The starting design is a nanobody aimed at a Knr4/Smi1-like domain-containing protein, and it lies across a group of the target's helices with one long loop paired against a neighbouring strand. All structures and effects on binding described here are a prediction model's calls, with nothing measured.

Target: MNKEEIRKNIHELEERLNIIFPQLYIDFLSEINDGDVFEIDNSGVSLYSYSDLEERNRTYQIRDYEPNYFMIGQDGDLGYFINTSNPKDNSIYSNDLGALGSLEMKKESASIFDFIGKTW

Starting nanobody: QLQLVESGGGLVQAGGSLRLSCTASGSANYMGWFRQGPGKEREFVASIVVRSGGTYYVDSVKGRFTISRDNAKNTLYLQMNSLKSEDTAVYYCAAITIGGGIIRFHWGKGTRVTVSS

Predicted starting complex, target first:
Amino acid sequence: MNKEEIRKNIHELEERLNIIFPQLYIDFLSEINDGDVFEIDNSGVSLYSYSDLEERNRTYQIRDYEPNYFMIGQDGDLGYFINTSNPKDNSIYSNDLGALGSLEMKKESASIFDFIGKTW
Amino acid sequence: QLQLVESGGGLVQAGGSLRLSCTASGSANYMGWFRQGPGKEREFVASIVVRSGGTYYVDSVKGRFTISRDNAKNTLYLQMNSLKSEDTAVYYCAAITIGGGIIRFHWGKGTRVTVSS
């Protein structure tokens, strides 16, 4: 699948879910091949490909517990999120998956690029 | 092993300009710049998606800094204009490579920028 097809599929996902992803995250997501999970080397952190996003967010009931966020990866019971209530917010957030809806999101980084750089 | 070599740092007066360069030994999916000021943590400055050319900047440098890339030379640039004393830092080139289900982050050794008043 070429990059234009991947970007088209991402936009279709945004329309289906009625959300707007931050552009920097769309750019990153377009650069990873359609597969199950991508690991940040030496970190234990996994990031989902576009084809897994909807199913993972459904499994953890993110739309019910954290309607302004969207889950993009995890490290065990720690989930990583983008803010979908403000498409200008490129920050990456985290929360304990067992405490969704109870604890405030923690801002981890200003962007996905910054996030990956901090985990090394 | 991806290698990143920065150049172009130096001493410049406030209000002045510098252009940093970073040559990569191979392909990357993302490239960008970080900086570390005296006594501060390393912070993100700007990034570019290599294939699409999409760019992102931290708010403190928007309108003053421009990230760009010469694909033929495999070289990343940071044009820094209207420099302030707060921009004094070691500037690091960085890259993300993605392959085989693994995301890797690569750092350069840094180039020093000193902005004098």

Residues are numbered sequentially along each chain, without an antibody scheme. At the centre of the site is the target's Phe113, surrounded by the binder's Tyr30, Phe34, Phe44, Ser47, Ile96 and Phe105. In the long loop, CDR3, binder residues 101 and 103 make backbone hydrogen bonds with the stretch holding target Glu39 and Asp41, and binder Arg104 adds a salt bridge to that aspartate. Each candidate is built on the working design, the best so far, and compared with it.

The first candidate is Gly32Leu + Ser47Arg + Gly101Tyr. Beforehand, Gly32 only grazes target Phe113, Ser47 rests against it, and Gly101 pairs with the backbone of target Glu39. The modelled interface improves greatly, and this becomes the working design. Leu32 and Arg47 both meet target Phe113, Arg47 forms a salt bridge with target Asp27, and Tyr101 lies against target Asp36 and Phe38. A close approach between the positive charges of binder Arg51 and target Lys3 also disappears. Better burial of the central ring is a plausible benefit, though this comparison cannot separate the swaps.

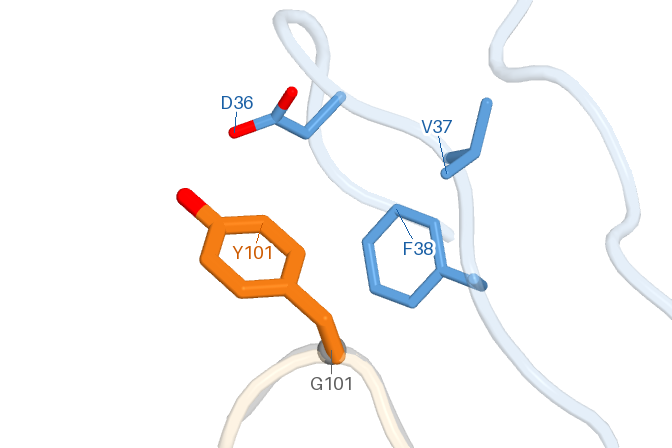
Gly101Tyr beside target Asp36, Val37 and Phe38, with the old side chain gray, the new one orange and target residues blue. The close-ups each come from a single predicted structure, whose polar contacts are dashed; the description keeps to bonds found in a majority of the models.

Ile103Phe alters a CDR3 side chain tucked among target Phe28, Phe38 and Ile116. It is predicted to weaken binding, so isoleucine stays. The ring preserves the backbone hydrogen bonds and reaches target Ile32, Ile40 and Leu47, but loses Ile116. This hydrophobic pocket probably fits a compact, branched side chain better, even though the larger one reaches farther.

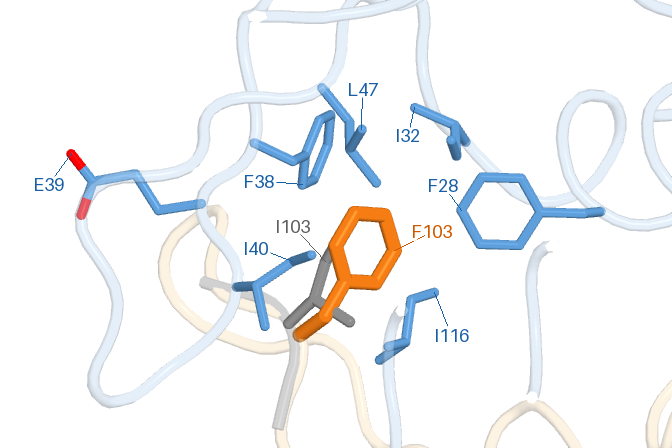
Ile103Phe among target Phe28, Ile32, Phe38, Ile40, Leu47 and Ile116.

Tyr56Asn replaces a ring that leans on target Gln23 and Leu24. The candidate scores below the working design and is set aside. Asparagine still touches target Leu24 and adds a hydrogen bond to target Asp27. That bond may not repay the cost of stripping water from an amide held beside a leucine.

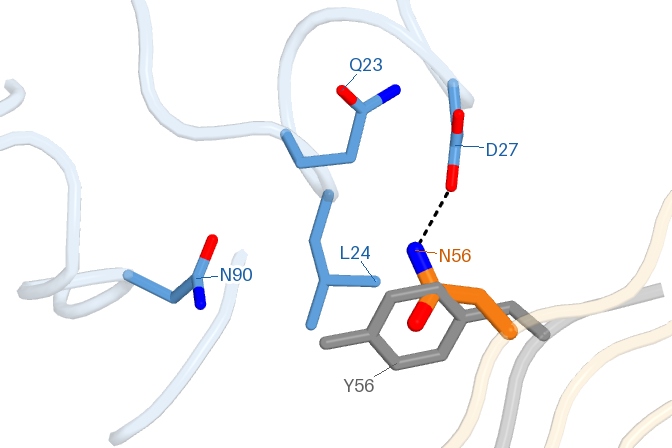
Tyr56Asn near target Gln23, Leu24, Asp27 and Asn90.

Tyr101Lys puts a positive charge where the tyrosine meets target Asp36 and Phe38. Predicted binding hardly moves, and Tyr101 remains. Lysine keeps the backbone bond to target Glu39 and forms a salt bridge with Asp36, while leaving Phe38. Surface charge pairs compete with water, which may be why this one brings no net gain.

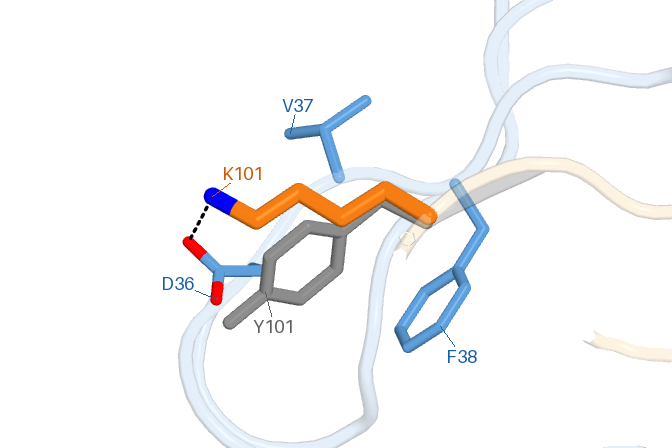
Lysine replacing Tyr101 next to target Asp36, Val37 and Phe38.

Phe105Met exchanges the ring resting on target Ile116 and Gly117 for a flexible, nonpolar chain. The result is predicted to bind more tightly, and Met105 joins the working design. Methionine touches the same residues, so the contacts alone do not explain the gain. It may settle more comfortably against the end of this helix.

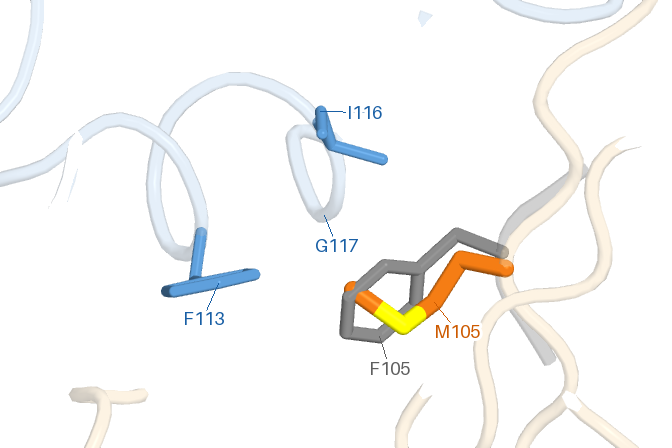
Phe105Met beside target Phe113, Ile116 and Gly117.

Tyr56Gly removes a side chain that, in the current model, touches target Leu24 and hydrogen-bonds to target Asn90. It scores about level with the working design, which keeps its tyrosine. Glycine makes no lasting contact, so the ring looks dispensable. The earlier penalty at this position probably came from introducing asparagine, since losing tyrosine costs so little.

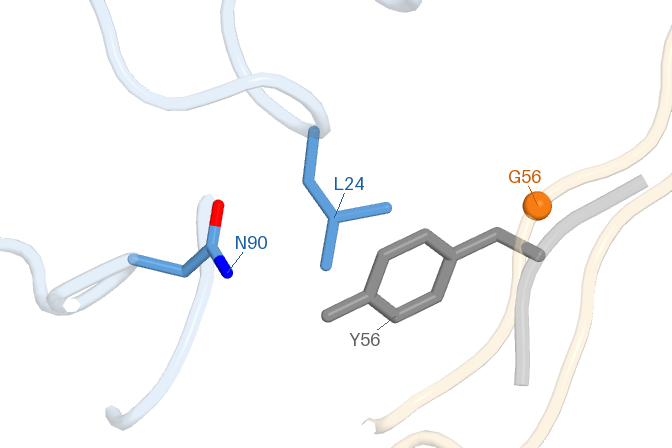
Tyr56Gly with target Leu24 and Asn90.

Tyr101His tries a smaller ring where tyrosine now contacts target Asp36 and pairs with the backbone of Glu39. The modelled interface holds steady, and the swap is not adopted. Histidine retains both interactions and also touches target Phe38, apparently to little effect.

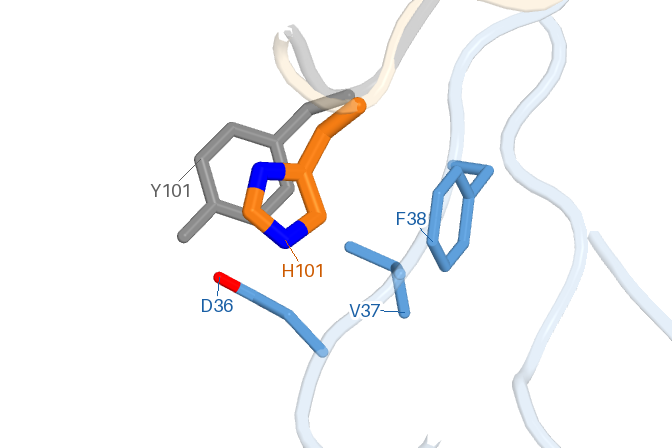
Tyr101His alongside target Asp36, Val37 and Phe38.

Tyr101Trp places a larger ring at the same spot beside target Asp36. Predicted binding is essentially unchanged, so tyrosine stays. Tryptophan gives up that side-chain contact and keeps only the backbone bond to target Glu39, suggesting that the packing here is worth little.

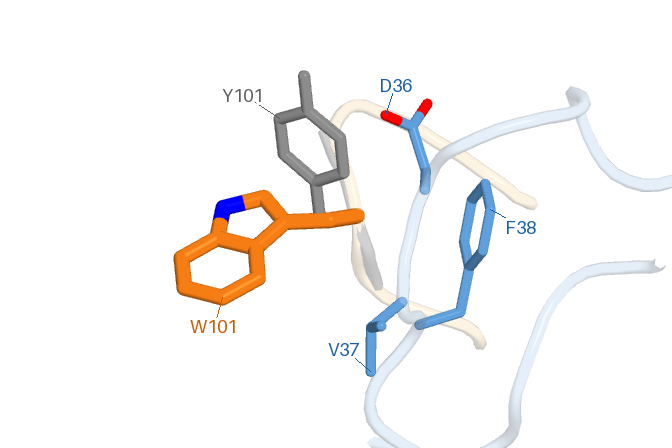
Tryptophan in place of Tyr101, near target Asp36, Val37 and Phe38.

Tyr101Val trades the ring on target Asp36 for a short, branched side chain. This too scores on a par with the working design and is left out. Valine touches target Asp36 and Phe38 with the backbone pairing intact. Since that pairing uses main-chain atoms, it could explain why such different residues serve equally well.

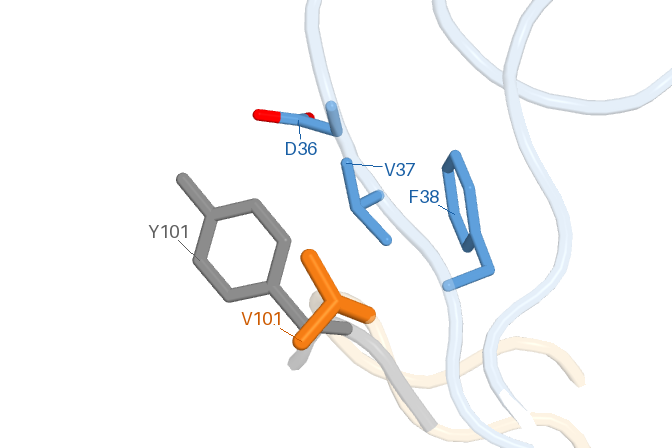
Tyr101Val by the target strand carrying Asp36, Val37 and Phe38.

Tyr56Val + Tyr101Gly + Met105Ile changes the residues facing, respectively, target Leu24 and Asn90, Asp36, and Ile116 and Gly117. Together they make no clear difference to predicted binding, and none is carried forward. Val56 meets target Leu24 and Asp27, Gly101 holds its backbone bond, and Ile105 touches only target Gly117. In this combination, at least, another aliphatic residue can stand in for methionine.

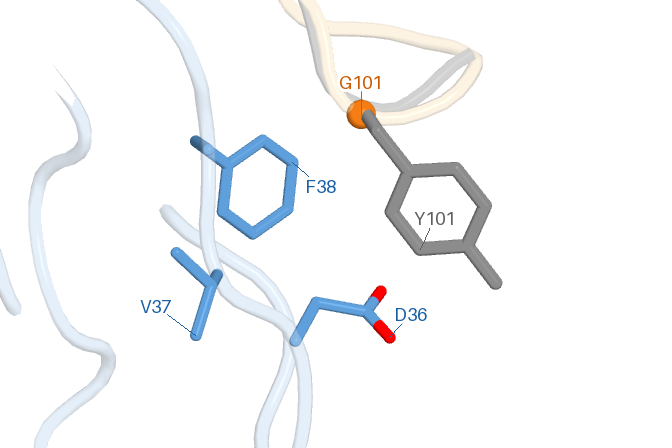
The Tyr101Gly swap from this candidate, with target Asp36, Val37 and Phe38.

Leu32Gly + Tyr101Gly + Met105Gly strips away the side chains on target Phe113, on Asp36, and on Ile116 and Gly117. The modelled interface deteriorates sharply, and the working design stands. Gly32 has no stable partner, Gly105 merely brushes the helix, and binder Phe44 loses its hold on target Phe113 and Asp114. As glycine at 101 was just tolerated, the likely cause is missing hydrophobic bulk at 32, 105 or both.

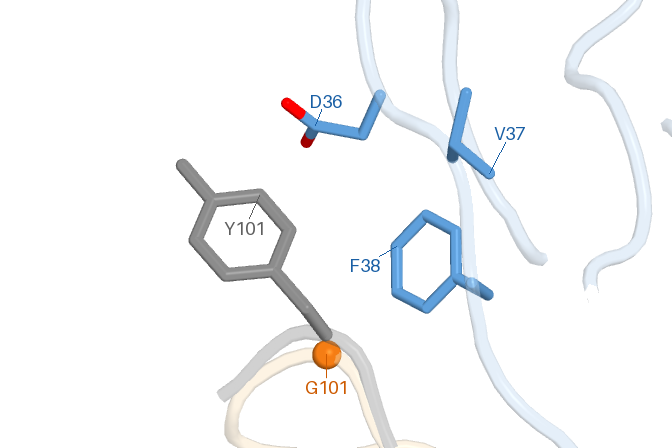
Glycine replacing Tyr101 opposite target Asp36, Val37 and Phe38.

Tyr30Arg + Leu32Phe + Arg47Tyr reworks residues that all touch target Phe113. Tyr30 also contacts target Glu31 and hydrogen-bonds to the backbone of Asp27 and Phe28, while Arg47 forms its salt bridge with target Asp27. The candidate scores much like the working design and does not replace it. All the new side chains still reach target Phe113, and Tyr47 hydrogen-bonds to target Asp27. Arg30 gains a salt bridge to target Glu31 but sits near the like charge of target Arg7, so gains and losses may cancel.

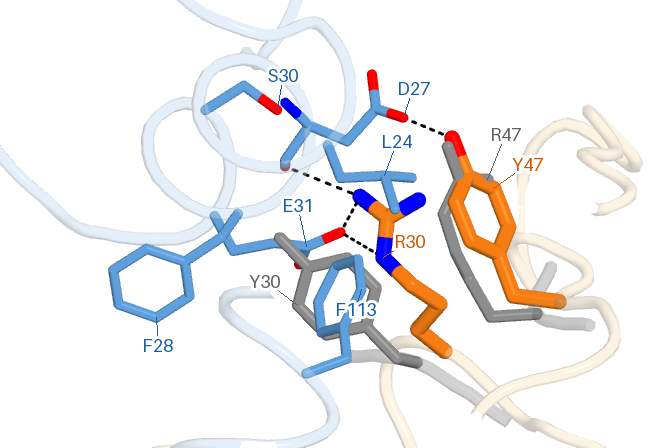
Tyr30Arg and Arg47Tyr around target Asp27, Phe28, Glu31 and Phe113.

Arg51Ser shortens a residue that forms a salt bridge with target Glu31. The prediction shows no real change in binding, and arginine is retained. Serine hydrogen-bonds to the same glutamate, which seems an adequate substitute for the charge pair.

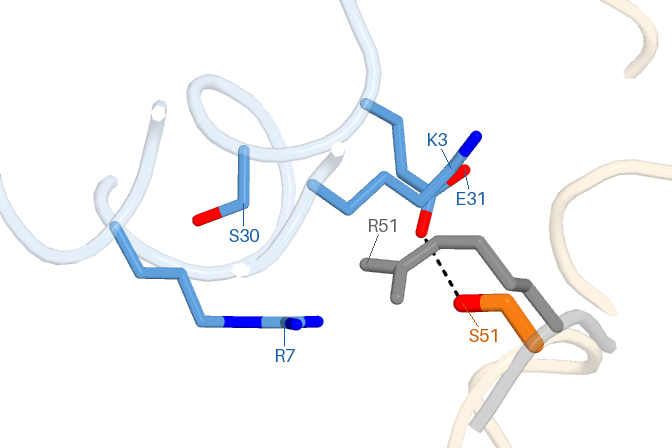
Arg51Ser near target Lys3, Arg7, Ser30 and Glu31.

Tyr30Phe removes just the hydroxyl from a residue that touches target Glu31 and Phe113 and hydrogen-bonds to the backbone of Asp27 and Phe28. The swap is predicted to strengthen binding and enters the working design. Those hydrogen bonds are gone, and the ring now nestles against target Asp27, Phe28, Glu31 and Phe113. A wholly nonpolar ring probably suits these aromatic neighbours, whereas a hydroxyl must shed water and hold a precise geometry to make its bonds.

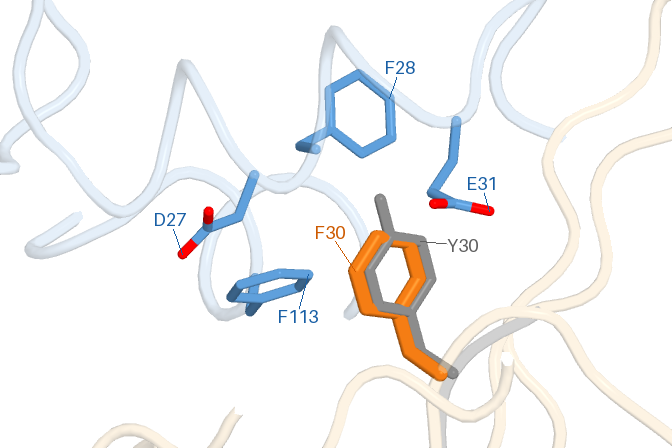
Tyr30Phe among target Asp27, Phe28, Glu31 and Phe113.

Ile96Phe + Tyr101Arg + Arg104His falls entirely within CDR3. Ile96 sits on target Phe113 and Ile116, Tyr101 touches target Asp36, and Arg104 pairs with the charge of target Asp41. This candidate is predicted to bind far more weakly and is dropped. Phe96 contacts target Phe28 and Ile116 but leaves Phe113, as does binder Arg47. His104 offers target Asp41 a hydrogen bond in place of the salt bridge, while Arg101 gains a bridge to target Asp36. Given the tolerance at 101, crowding at 96 or the lost charge at 104 is the likelier cause.

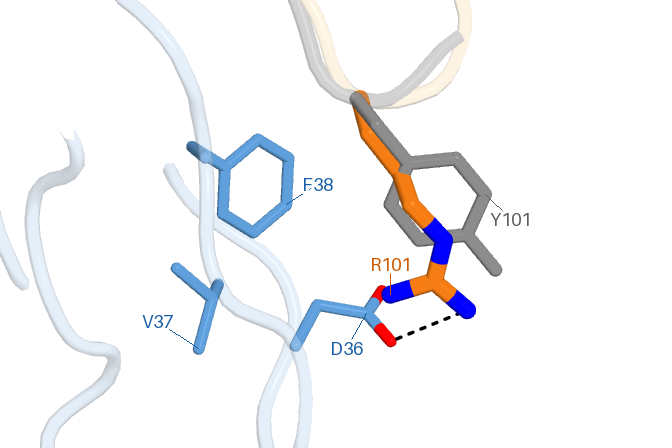
Tyr101Arg beside target Asp36, Val37 and Phe38.

Arg47Ser + Tyr101Gly + Ile102Leu replaces the arginine on target Asp27 and Phe113, the tyrosine on target Asp36 and the isoleucine on target Asp41. The modelled interface is about as good as before, and the working design is unchanged. Ser47 keeps target Phe113 without the salt bridge, Gly101 keeps its backbone bond, and Leu102 only skims the target. A hydrogen bond from binder Asn29 to target Glu31 may compensate a little. With two of the first candidate's swaps undone at no evident cost, Leu32 looks like the main source of that early gain, though it is not tested alone.

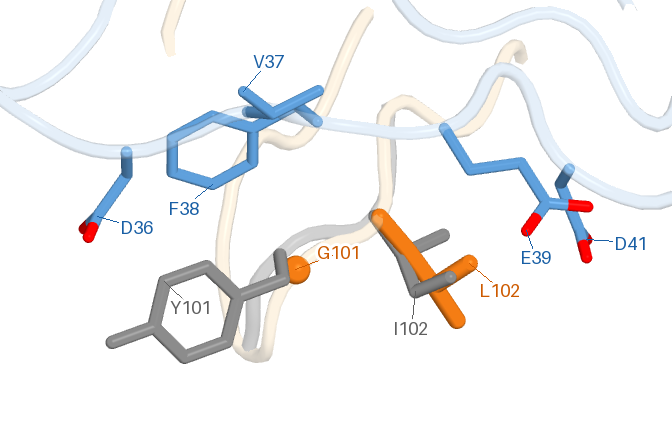
Tyr101Gly and Ile102Leu along target Asp36, Phe38, Glu39 and Asp41.

Tyr101Gly, now by itself, takes the ring off target Asp36. Computed binding stays level, and tyrosine keeps its place. The backbone bond to target Glu39 survives, supporting the idea that this position needs no side chain.

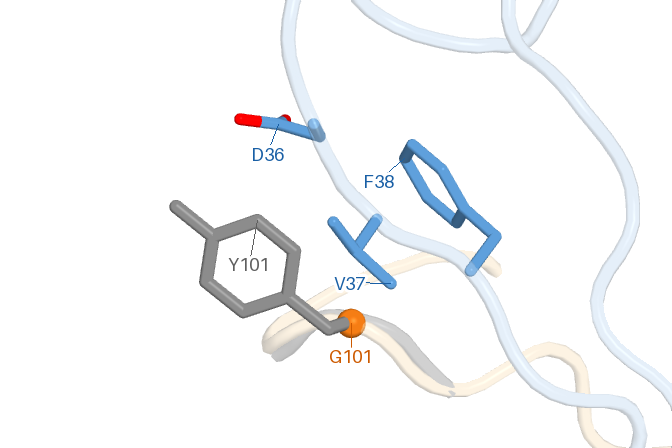
Tyr101Gly next to target Asp36, Val37 and Phe38.

Arg51Ser returns with Phe30 in place, where the arginine touches target Lys3 and bridges to Glu31. Again the candidate scores alongside the working design and is not taken up. Serine contacts target Lys3, and both it and binder Asn29 hydrogen-bond to target Glu31. Neutral polar partners appear to be enough for this glutamate.

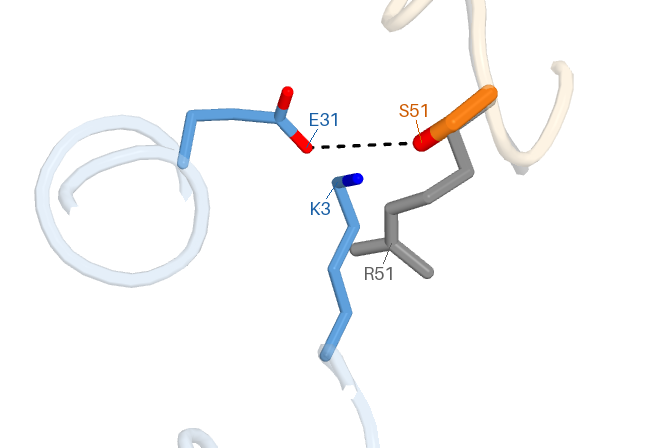
Arg51Ser with target Lys3 and Glu31.

Ile102Val trims one carbon from a side chain lying against target Asp41. Predicted binding is much the same, so isoleucine remains. Valine makes the same contact, and the extra carbon seems to contribute little.

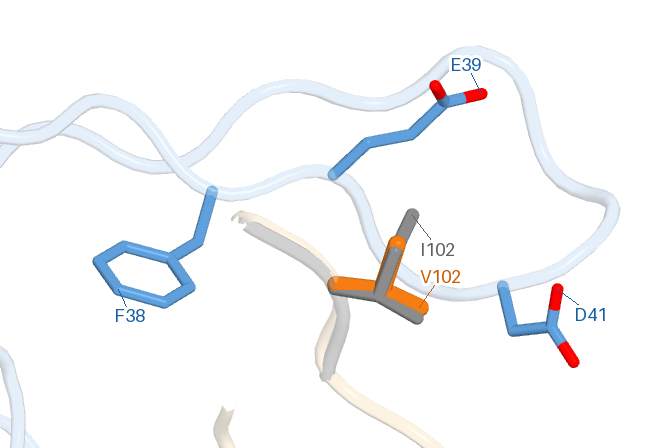
Ile102Val near target Phe38, Glu39 and Asp41.

The best design overall carries Tyr30Phe + Gly32Leu + Ser47Arg + Gly101Tyr + Phe105Met. It scores far above the start, and its interface is predicted with confidence.

Final nanobody: QLQLVESGGGLVQAGGSLRLSCTASGSANFMLWFRQGPGKEREFVARIVVRSGGTYYVDSVKGRFTISRDNAKNTLYLQMNSLKSEDTAVYYCAAITIGGYIIRMHWGKGTRVTVSS

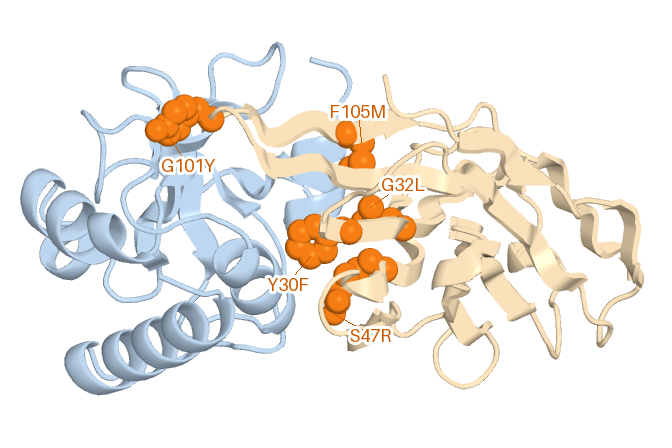
The final complex, with the target pale blue, the binder pale orange and side chains that differ from the start as orange spheres.

For this target, the predictions favor a close-fitting hydrophobic collar around its Phe113, extending to its Phe28 and Ile116. On the binder, that means phenylalanine at 30, a substantial nonpolar residue such as leucine at 32, and methionine or a similar aliphatic chain at 105, alongside Phe34, Phe44 and Ile96. They also favor isoleucine at 103, anchoring a CDR3 whose backbone pairs with target Glu39 and Asp41.

Binder position 101 accepts every residue tried, while 47, 51, 56 and 102 allow some variation, and salt bridges to target Asp27, Glu31 and Asp36 appear optional. The changes to avoid are phenylalanine at 103, asparagine at 56, emptying 32 and 105 together, and combining a bulky ring at 96 with the loss of Arg104. Across these models, the fit of the nonpolar core seems to count for more than extra polar contacts around it.